# An Antibody Fv on an SCP2 Sterol-Binding Domain Protein

## The target and its site

The target is an SCP2 sterol-binding domain-containing protein from Actinomycetes. Proteins of this family typically hold lipids in a hydrophobic cavity.

Target sequence: MTTKPAADEMFRFIGSTFEAARSDEAILAKMKGLQGTMKVITTDPDGVLIIDMATQEAREGSAEEEADATLRMSTTAANLFWQGELNLLASMTRGLVRVQGKKSLIVRVLPIATKLFPLYVQTVTDAGREDLLVEKPSPASA

The binder is an antibody Fv, a heavy and a light variable domain.

Starting Fv: VH: QVQLVQSGAEVKKPGASVKVSCETSGYISRSDYISWVRQAPGHGLEWMGWIDLYDGDTNYAQKLQGRVTMTTDTSTSTAYMELRSLRSDDTAVYYCARNGNGTNSDAYWGQGTLVTVSS VL: DIQMTQSPSSVSASVGDRVTITCRASQGIDFQLAWFQHKPGKAPKLLIYAALNLESGVPSRFSGSGSGTDFTLTISSLQPEDFATYYCQQSYISPYTFGQGTRLEIK

Computed backbone of the complex, before any changes:
């Protein structure tokens, strides 16, 4: 089984995640003052996402578009990251996520991204795509 | 909130072994691991190694290679660190820690376990 | 192994002072550096992760800066509870080494 979202699903899931984040005053307050654009280039399937930190919006873009930071990863890695199942900095060291441009932007948005993980999971669940979510082991009895 | 609870203090003789447990609460993701860190009296913090909570893969400090074994029991959400062939300079407080924030940085720490090695 | 060298080894300061502690890595570690506060009888406490980010619940008087090989922890206005030993740690390449520590003392 290769559990991968389609390119248009990734755009929808992440876009809806940012829409939900804009409706949450606590999360929105943490995003205030951030500036810059991040370009995420995914493969297998291929896609390009532009995230604008000033507007807190995510949209489809093109690979040739300028951005302050560019991240390259597989679609599988992107789906794991947004569930909180990928160690981003370790993945950068291992070459699973490649970054060009302003690395400090990536680092500074990371704590905000972790607040978005539950919103992403809910978006995927609401879309009936629980097959994309990592199965969680049962906790041991106390 | 992630919490880590360690087993109690131990007194051991040189040449013995000690096995410290670390029970972690909360969800365990594919990116979670437990680090073990110790501090001998009058010394700084010393990284001992980590164990991946998801697949059990390990990585040990080279000076401890051959004397240390780290394991997990996923049914009880417990990590273990066993240190063999104890020496007096292994007297230390032993901590387990769990990474957080989508990084390798140890965000959550156990309370510490004093291991005293004396004849 | 990556050697982490902290400066100074100790610092004596008064409440309200600005304190700066540096950490130098023997090779580039990008942003994979954390700062910890450690008090006797307690577990280490994460202050700063990924060189720049304040851990949840840590007062805003703490900040981190730097990348590559040179990193700084700053306490903008020292409080009585800040007297402790501070450690940096890299998590770029195993073994994830700590600096030797900086002891921050009153006066």
């Amino acid at each position: 089984m290769t559990t991968k979202p389609a390119a248009d699903e990734m755009f929808r899931f992440i876009g809806s995640t940012f829409e939900a984040a804009r409706s949450d005053e606590a999360i929105l307050a943490k995003m205030k003052g951030l500036q810059g654009t991040m370009k995420v280039i995914t493969t297998d399937p291929d896609g390009v996402l532009i995230i604008d930190m000033a507007t807190q919006e995510a949209r489809e873009g093109s690979a040739e578009e300028e951005a302050d930071a560019t991240l390259r990863m597989s679609t599988t890695a992107a789906n794991l990251f947004w569930q909180g199942e990928l160690n981003l900095l370790a993945s950068m060291t291992r070459g699973l996520v490649r970054v060009q441009g302003k690395k400090s932007l990536i680092v500074r948005v990371l704590p905000i991204a972790t607040k978005l993980f539950p919103l992403y999971v809910q978006t995927v669940t609401d879309a009936g795509r629980e097959d994309l979510l990592v199965e969680k082991p049962s906790p041991a009895s106390a | 909130q992630v919490q880590l609870v360690q087993s109690g203090a131990e007194v051991k003789k040189p040449g013995a072994s000690v096995k410290v447990s670390c029970e972690t609460s909360g969800y365990i993701s594919r990116s979670d691991y437990i680090s073990w860190v110790r501090q001998a009296p009058g010394h700084g913090l010393e990284w001992m190694g980590w164990i991946d909570l998801y697949d059990g893969d390990t990585n040990y400090a080279q000076k401890l290679q051959g004397r240390v074994t780290m394991t997990t029991d996923t049914s009880t959400s417990t990590a273990y660190m066993e240190l063999r062939s104890l020496r007096s300079d292994d007297t230390a407080v032993y901590y387990c820690a769990r990474n957080g924030n989508g990084t390798n940085s140890d965000a959550y720490w156990g309370q510490g376990t004093l291991v005293t090695v004396s004849s | 192994d990556i050697q982490m060298t902290q400066s100074p080894s100790s610092v004596s300061a008064s409440v309200g002072d600005r304190v700066t502690i540096t950490c130098r890595a023997s090779q580039g570690i990008d942003f994979q550096l954390a700062w910890f506060q450690h008090k006797p009888g307690k577990a280490p406490k994460l202050l700063i992760y990924a060189a720049l980010n304040l851990e949840s619940g840590v007062p805003s008087r703490f900040s981190g800066s730097g990348s590559g090989t040179d990193f700084t922890l700053t306490i903008s206005s020292l409080q009585p509870e800040d007297f402790a030993t501070y450690y940096c740690q890299q998590s770029y390449i195993s073994p994830y080494t700590f600096g030797q520590g900086t002891r921050l003392e009153i006066k």

Residues are numbered sequentially along each chain as shown, not by an antibody scheme. The prefixes H: and L: mark the binder's heavy and light chains; residues without a prefix belong to the target.

The site joins three surfaces. One is a loop, Gly84 to Asn87, with the acidic Glu85 at its center. Another is helical, running from Leu88 through Lys103, Val107 and Arg108 to Pro111 and Thr114, and mixes greasy and basic residues. The third is a strand edge at Val134 and Glu135.

In the starting design, the heavy chain covers the loop. H:Tyr27 hydrogen-bonds to Glu85, the backbone of H:Arg30 does the same, and H:Thr103 and H:Asn104 reach Asn87. The light chain covers the helices: L:Asp30 forms a salt bridge with Lys103, L:Phe31 and L:Leu52 lie against Val107, and L:Asn53 hydrogen-bonds to the backbone of Val107.

Structures and outcomes here are all computed; nobody has measured binding. "The parent" is the best-ranked design at each point, and every variant is compared with it.

## 1. H:Y27K, H:I28L and L:Y49A

This variant carries two substitutions in CDR-H1, H:Y27K and H:I28L, and one in the light-chain framework, L:Y49A. It is less likely to bind than the parent, by the model, and the parent stays. H:Tyr27 had bonded to Glu85 and rested on Lys136, while H:Ile28 and L:Tyr49 only grazed Pro137 and Pro111. The variant has no reliably predicted arrangement, so its new contacts are unknown. Lysine's charge may sit poorly near Lys136, but the three changes cannot be separated.

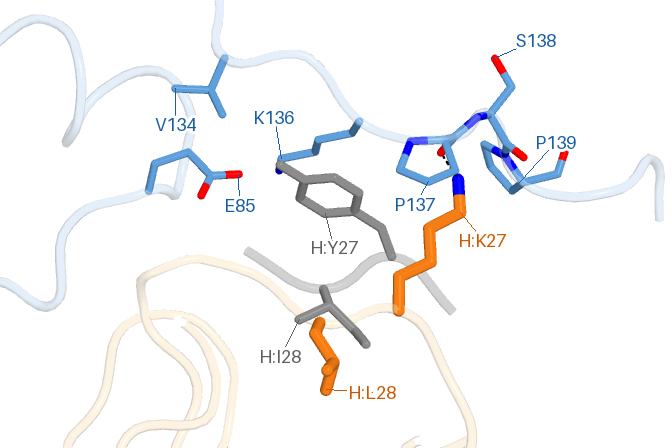
Close-up of H:Y27K and H:I28L, with old side chains in gray, new ones in orange, and target residues Glu85, Val134, Lys136, Pro137, Ser138 and Pro139 in blue. In every panel, a dashed line is a polar contact in that particular model; a bond that most other predictions lack is treated as absent in the text.

## 2. L:D30L

The single substitution is L:D30L, in CDR-L1. It is expected to reduce affinity severely, and the parent is kept. L:Asp30 makes a salt bridge with Lys103. Leucine has no charge to offer that lysine, which probably accounts for much of the loss, although the model settles on no clear placement for the variant.

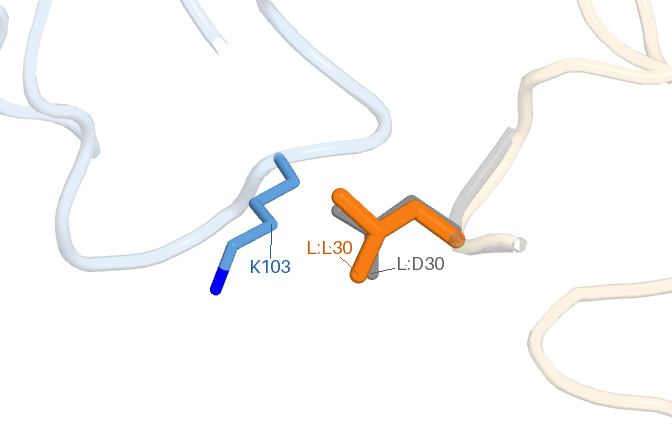
Close-up of L:D30L beside target residue Lys103.

## 3. H:T103S

Here H:T103S trims one side chain in CDR-H3. The predicted effect is close to nil, so the parent remains in place. The backbone hydrogen bond from position 103 to Asn87 survives. The smaller serine loses threonine's contact with Leu89, and H:Asn104 loses its hydrogen bond to Asn87. The contacts alone would suggest some harm, and they do not explain why none is predicted.

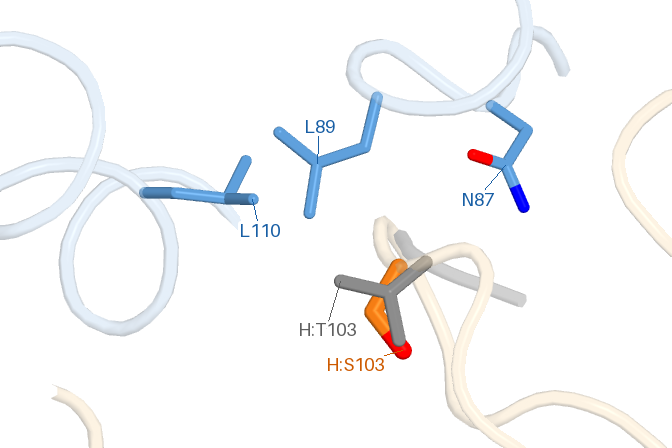
Close-up of H:T103S with target residues Asn87, Leu89 and Leu110.

## 4. L:Q32E

In CDR-L1, L:Q32E exchanges an amide for an acid of similar size. By the model, the variant is about as likely to bind as the parent, which is not replaced. L:Gln32 hydrogen-bonds to Thr93 and to the backbone of Leu89, and also touches Leu89's side of the helix. Glutamate gives up the backbone bond but keeps the other contacts, perhaps enough to hold the balance.

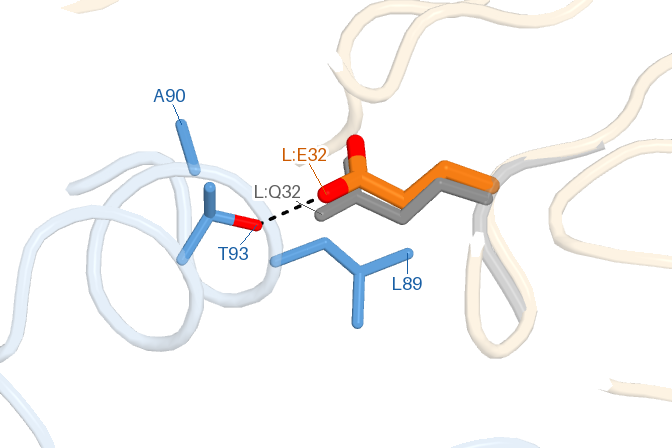
Close-up of L:Q32E with target residues Leu89, Ala90 and Thr93.

## 5. H:R30E, H:S31L and L:Y92T

Two substitutions fall in CDR-H1, H:R30E and H:S31L, and a third, L:Y92T, in CDR-L3. The predicted effect is strongly negative, and the parent is retained. In the parent, H:Arg30 lies on Val134 and bonds to Glu85 through its backbone, H:Ser31 meets Leu86 and Asn87, and L:Tyr92 covers Thr93. The variant's own pose is uncertain. Glutamate at H:30 may repel the nearby Glu85, though the blame could lie with any of the three.

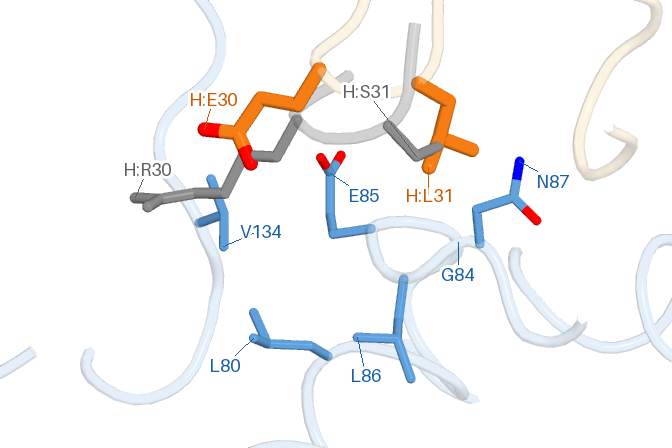
Close-up of H:S31L and H:R30E with target residues Leu80, Gly84, Glu85, Leu86, Asn87 and Val134.

## 6. H:Y33G, L:Y49F and L:N53S

This variant combines H:Y33G in CDR-H1, L:Y49F in the light framework and L:N53S in CDR-L2. It is expected to reduce affinity, so nothing is carried forward. H:Tyr33 made only slight contact with Asn87, and glycine makes none that lasts. L:Phe49 settles more fully on Pro111 than tyrosine did. Against that, L:Ser53 loses asparagine's hydrogen bond to the backbone of Val107 and now only skims Val107 and Pro111, while L:Gln32 loses its bond to the backbone of Leu89. The shorter serine plausibly reaches less well, but its share of the loss is not isolated.

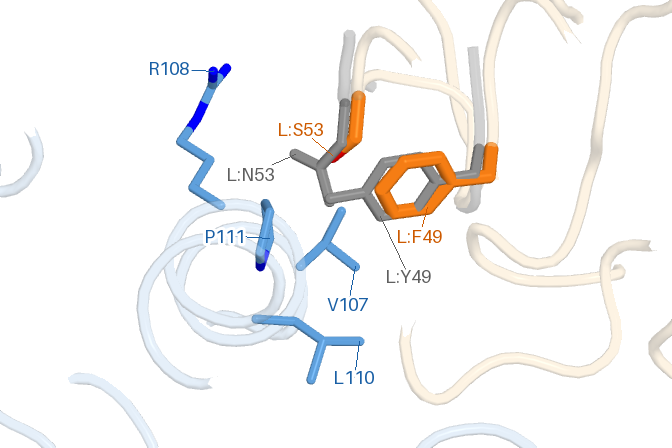
Close-up of L:N53S and L:Y49F with target residues Val107, Arg108, Leu110 and Pro111.

## 7. H:N101T

The substitution is H:N101T, in CDR-H3. The model sees no real difference in binding, and the parent stands. H:Asn101 had only light contact with Leu110 and Thr114; threonine rests on Phe117 instead. Nearby, H:Ser31 gains a hydrogen bond to the backbone of Gly84, whereas H:Thr103 loses its contact with Leu89. These gains and losses may cancel.

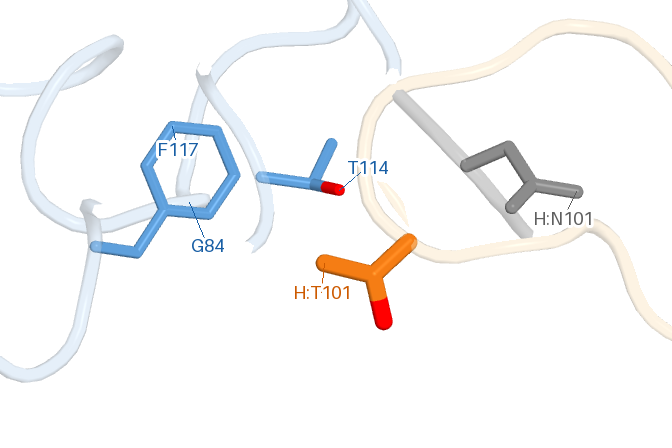
Close-up of H:N101T with target residues Gly84, Thr114 and Phe117.

## 8. H:R30L, H:S31T and H:N101R

H:R30L and H:S31T alter CDR-H1, and H:N101R alters CDR-H3. Together they are expected to enhance affinity, and this variant becomes the parent. H:Leu30 keeps the backbone bond to Glu85 and the contact with Val134, and its side chain now also touches Glu85. H:Thr31 adds Glu85 to its predecessor's contacts with Leu86 and Asn87. H:Arg101 gains a salt bridge with Glu85 and hydrogen bonds to the backbone of Gln83 and Gly84. Contacts from H:Thr103 and L:Gln32 to Leu89 are lost. Pairing arginine with the acidic Glu85 is a likely source of the gain, but the trio is untested in parts.

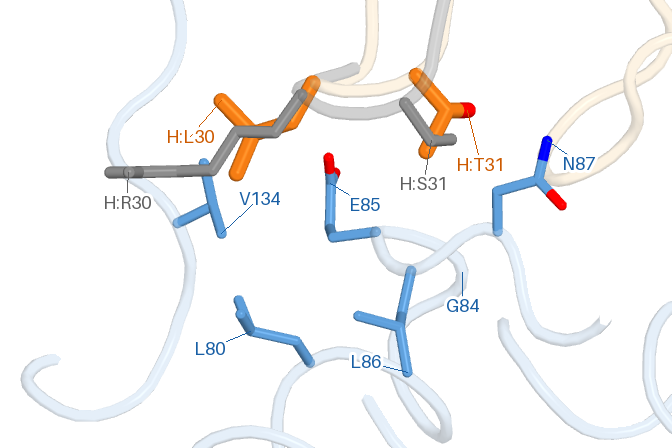
Close-up of H:S31T and H:R30L with target residues Leu80, Gly84, Glu85, Leu86, Asn87 and Val134.

## 9. H:L30I, H:R101P and L:N53F

The substitutions are H:L30I in CDR-H1, H:R101P in CDR-H3 and L:N53F in CDR-L2. This variant is far less likely to bind, by the model, and the parent is unchanged. At stake are H:Leu30's contacts with Glu85 and Val134, H:Arg101's salt bridge with Glu85, and L:Asn53's bond to the backbone of Val107. No dependable pose shows what replaces them. Proline cannot supply arginine's charge, a probable but unisolated part of the drop.

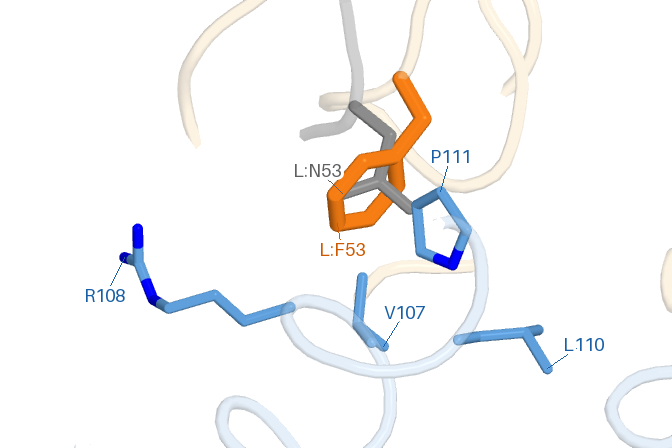
Close-up of L:N53F with target residues Val107, Arg108, Leu110 and Pro111.

## 10. H:Y27F, L:F31R and L:N53Y

One heavy-chain substitution, H:Y27F in CDR-H1, joins L:F31R in CDR-L1 and L:N53Y in CDR-L2. A large loss of affinity is predicted, and the parent holds. H:Tyr27 bonds to Glu85, L:Phe31 lies on Ser104 and Val107, and L:Asn53 bonds to the backbone of Val107. The variant's contacts cannot be read with confidence. Phenylalanine at H:27 cannot make tyrosine's side-chain hydrogen bond, which may contribute alongside the two light-chain changes.

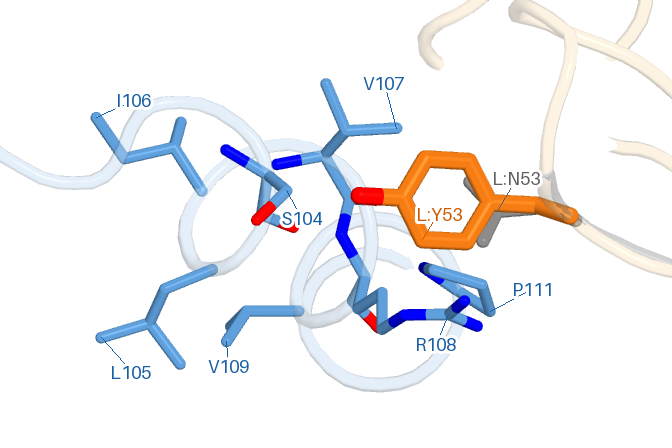
Close-up of L:N53Y, the variant laid onto the earlier design's pose, with target residues Ser104, Leu105, Ile106, Val107, Arg108, Val109 and Pro111.

## 11. H:G100L

H:G100L places a leucine in CDR-H3 where there was no side chain. The predicted effect is positive, and the variant is the new parent. Neither glycine nor leucine keeps steady contact with the target, so the interface does not explain the gain. An effect within the loop itself is possible, but nothing here shows it.

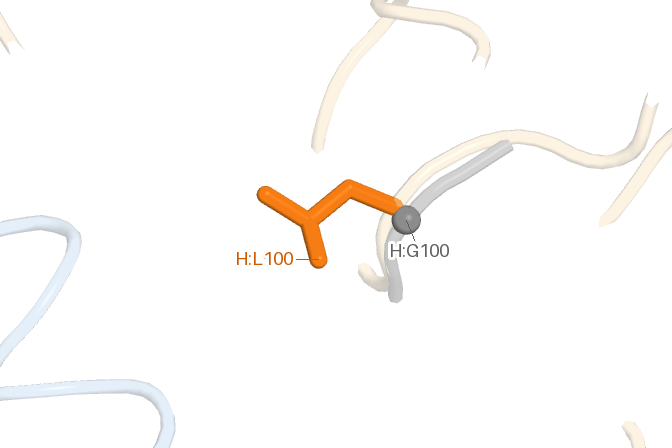
Close-up of H:G100L, with no target residue close enough to be drawn.

## 12. H:S29G, L:F31V and L:L52M

This variant joins H:S29G in CDR-H1 to L:F31V in CDR-L1 and L:L52M in CDR-L2. The model expects it to reduce affinity greatly, and the parent persists. H:Ser29 only brushes Gly84 and Glu85. L:Phe31 covers Lys103, Ser104 and Val107, and L:Leu52 covers Val107 and Arg108. The new pose is unresolved. Valine is smaller than phenylalanine and probably covers less of the helix, yet the three effects remain entangled.

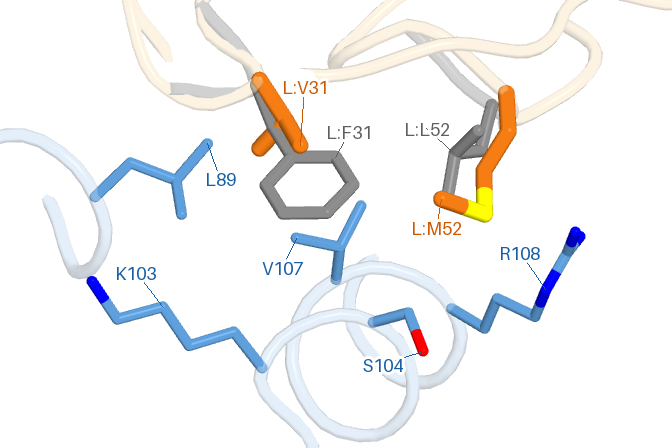
Close-up of L:F31V and L:L52M, the variant laid onto the earlier design's pose, with target residues Leu89, Lys103, Ser104, Val107 and Arg108.

## 13. H:Y33N, H:T103F and L:Q32E

The substitutions are H:Y33N in CDR-H1, H:T103F in CDR-H3 and L:Q32E in CDR-L1. The variant is more likely to bind, by the model, and takes over as parent. H:33 has no steady target contact before or after. H:Thr103 had merely skirted Asn87; phenylalanine lies on Leu110 and Thr114. L:Glu32 loses glutamine's bond to Thr93 and keeps only light contact with Leu89 and Ala90. The large aromatic ring against Leu110 plausibly outweighs that loss, though H:T103F is not tested alone.

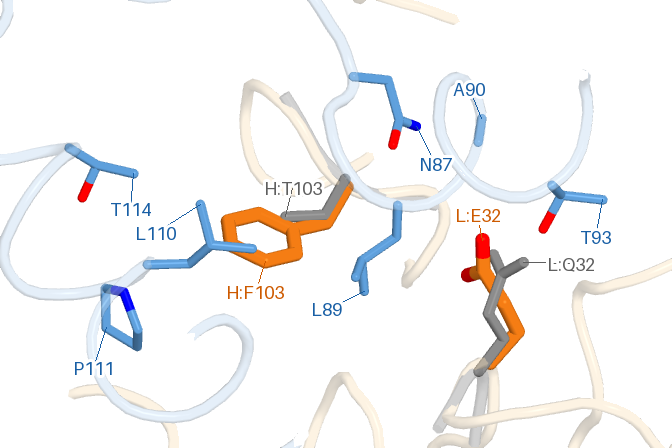
Close-up of H:T103F and L:Q32E with target residues Asn87, Leu89, Ala90, Thr93, Leu110, Pro111 and Thr114.

## 14. H:N104T, L:D30A and L:Y92F

H:N104T sits in CDR-H3, L:D30A in CDR-L1 and L:Y92F in CDR-L3. Binding is predicted to suffer heavily, so the parent is kept. H:Asn104 hydrogen-bonds to Asn87, L:Asp30 lies near Lys103 with only slight contact in this parent, and L:Tyr92 rests on Thr93. The variant yields no trustworthy contacts. Alanine removes the negative charge near Lys103, a plausible contributor that this combination cannot single out.

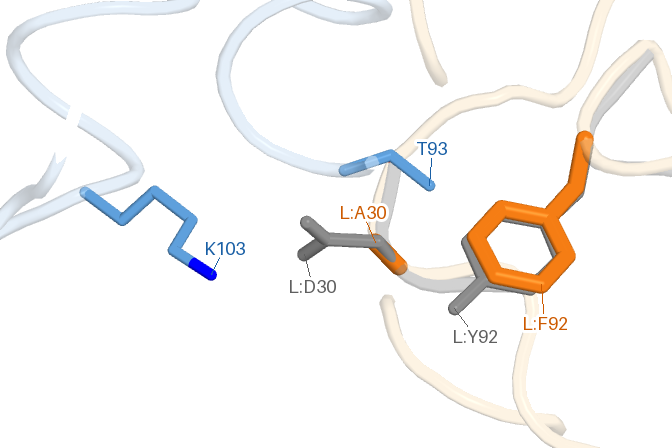
Close-up of L:Y92F and L:D30A, the variant laid onto the earlier design's pose, with target residues Thr93 and Lys103.

## 15. L:E55H

L:E55H changes one residue of CDR-L2. It is expected to enhance affinity, and the variant becomes the parent. Position 55 has no steady contact with the target in either form. Elsewhere, H:Tyr27 gains contact with Glu85 and Glu135, while H:Tyr54 loses a hydrogen bond to the backbone of Glu135 and its contact with Pro137. These distant shifts do not clearly explain the gain.

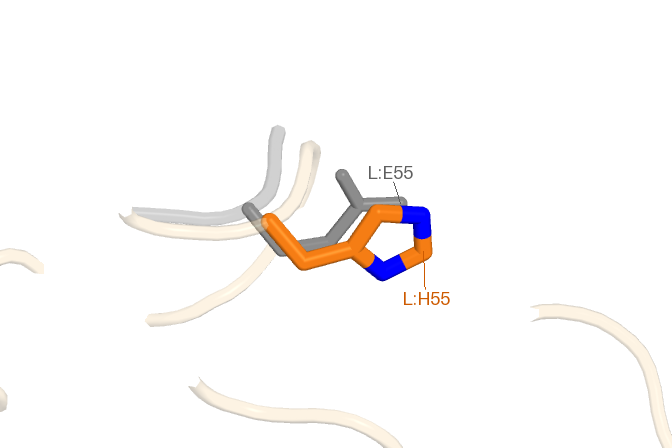
Close-up of L:E55H, with no target residue close enough to be drawn.

## 16. H:L30G, H:G102A and L:Y49R

The set is H:L30G in CDR-H1, H:G102A in CDR-H3 and L:Y49R in the light framework. The predicted effect is markedly negative, leaving the parent as it was. H:Leu30 touches Glu85 and Val134, H:Gly102 passes close to Leu86, Asn87 and Leu88, and L:Tyr49 lies on Pro111. What the variant does instead is unclear. Glycine has no side chain to cover Val134, which may matter, but no single change can be held responsible.

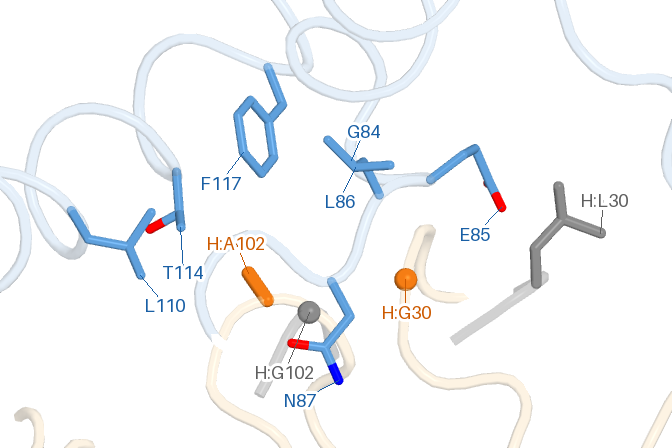
Close-up of H:G102A and H:L30G with target residues Gly84, Glu85, Leu86, Asn87, Leu110, Thr114 and Phe117.

## 17. H:R101N

H:R101N, in CDR-H3, restores the starting residue at this position. The variant is much less likely to bind, by the model, and the parent is not displaced. H:Arg101 holds a salt bridge with Glu85 and hydrogen bonds to the backbone of Gln83 and Gly84. Asparagine carries no charge to pair with Glu85, the probable reason for the fall, although the variant's pose is not well defined.

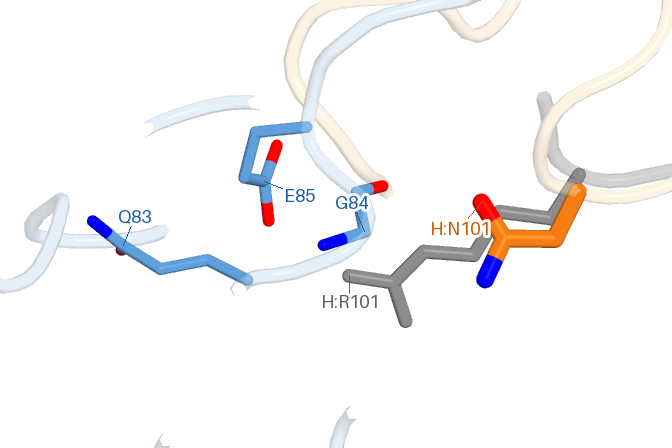
Close-up of H:R101N with target residues Gln83, Gly84 and Glu85.

## The resulting design

The best design is the variant from section 15. It is predicted to bind far better than the starting Fv, and its modelled interface is confident.

Final Fv: VH: QVQLVQSGAEVKKPGASVKVSCETSGYISLTDNISWVRQAPGHGLEWMGWIDLYDGDTNYAQKLQGRVTMTTDTSTSTAYMELRSLRSDDTAVYYCARNLRGFNSDAYWGQGTLVTVSS VL: DIQMTQSPSSVSASVGDRVTITCRASQGIDFELAWFQHKPGKAPKLLIYAALNLHSGVPSRFSGSGSGTDFTLTISSLQPEDFATYYCQQSYISPYTFGQGTRLEIK

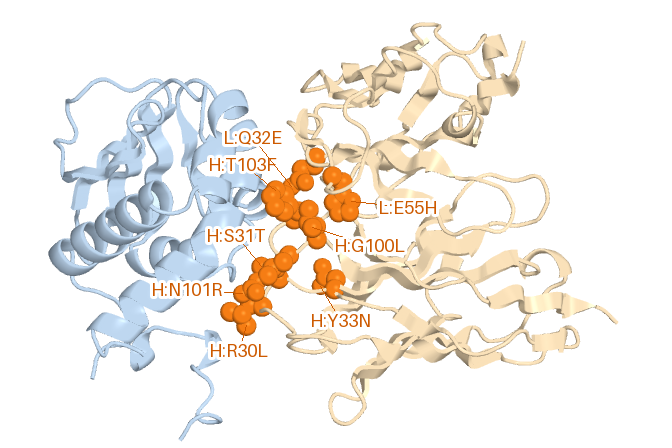
The whole final complex, with the target in pale blue, the binder in pale orange, and side chains that differ from the start as orange spheres.

## What this target wants from a binder

The predictions favor a binder that answers the site's charges on both sides. Opposite Glu85, H:101 calls for arginine: reverting it alone to asparagine is costly. Opposite Lys103, L:30 calls for aspartate, since leucine alone is also costly. These are the clearest lessons.

Around Glu85, tyrosine at H:27 and leucine at H:30 belong to the best design. Their replacements fare badly, but only in company, so the preference is tentative. Threonine at H:31 is likewise supported only as part of a group.

Over the helices, the predictions favor greasy or aromatic cover: phenylalanine at H:103 toward Leu110, phenylalanine at L:31 and leucine at L:52 toward Val107, and tyrosine at L:49 near Pro111. At L:53, asparagine bonds to the backbone of Val107, and serine, phenylalanine and tyrosine all appear in weaker variants. H:Asn104 toward Asn87 and L:Tyr92 on Thr93 also look worth keeping. All of these rest on combined changes. L:32 is more tolerant, accepting glutamine or glutamate.

What to avoid, then, is losing the charge at H:101 or L:30, and, more tentatively, shrinking or charging the side chains that cover the helices. Finally, H:G100L and L:E55H are each predicted to help without touching the target, a reminder that contacts do not account for everything.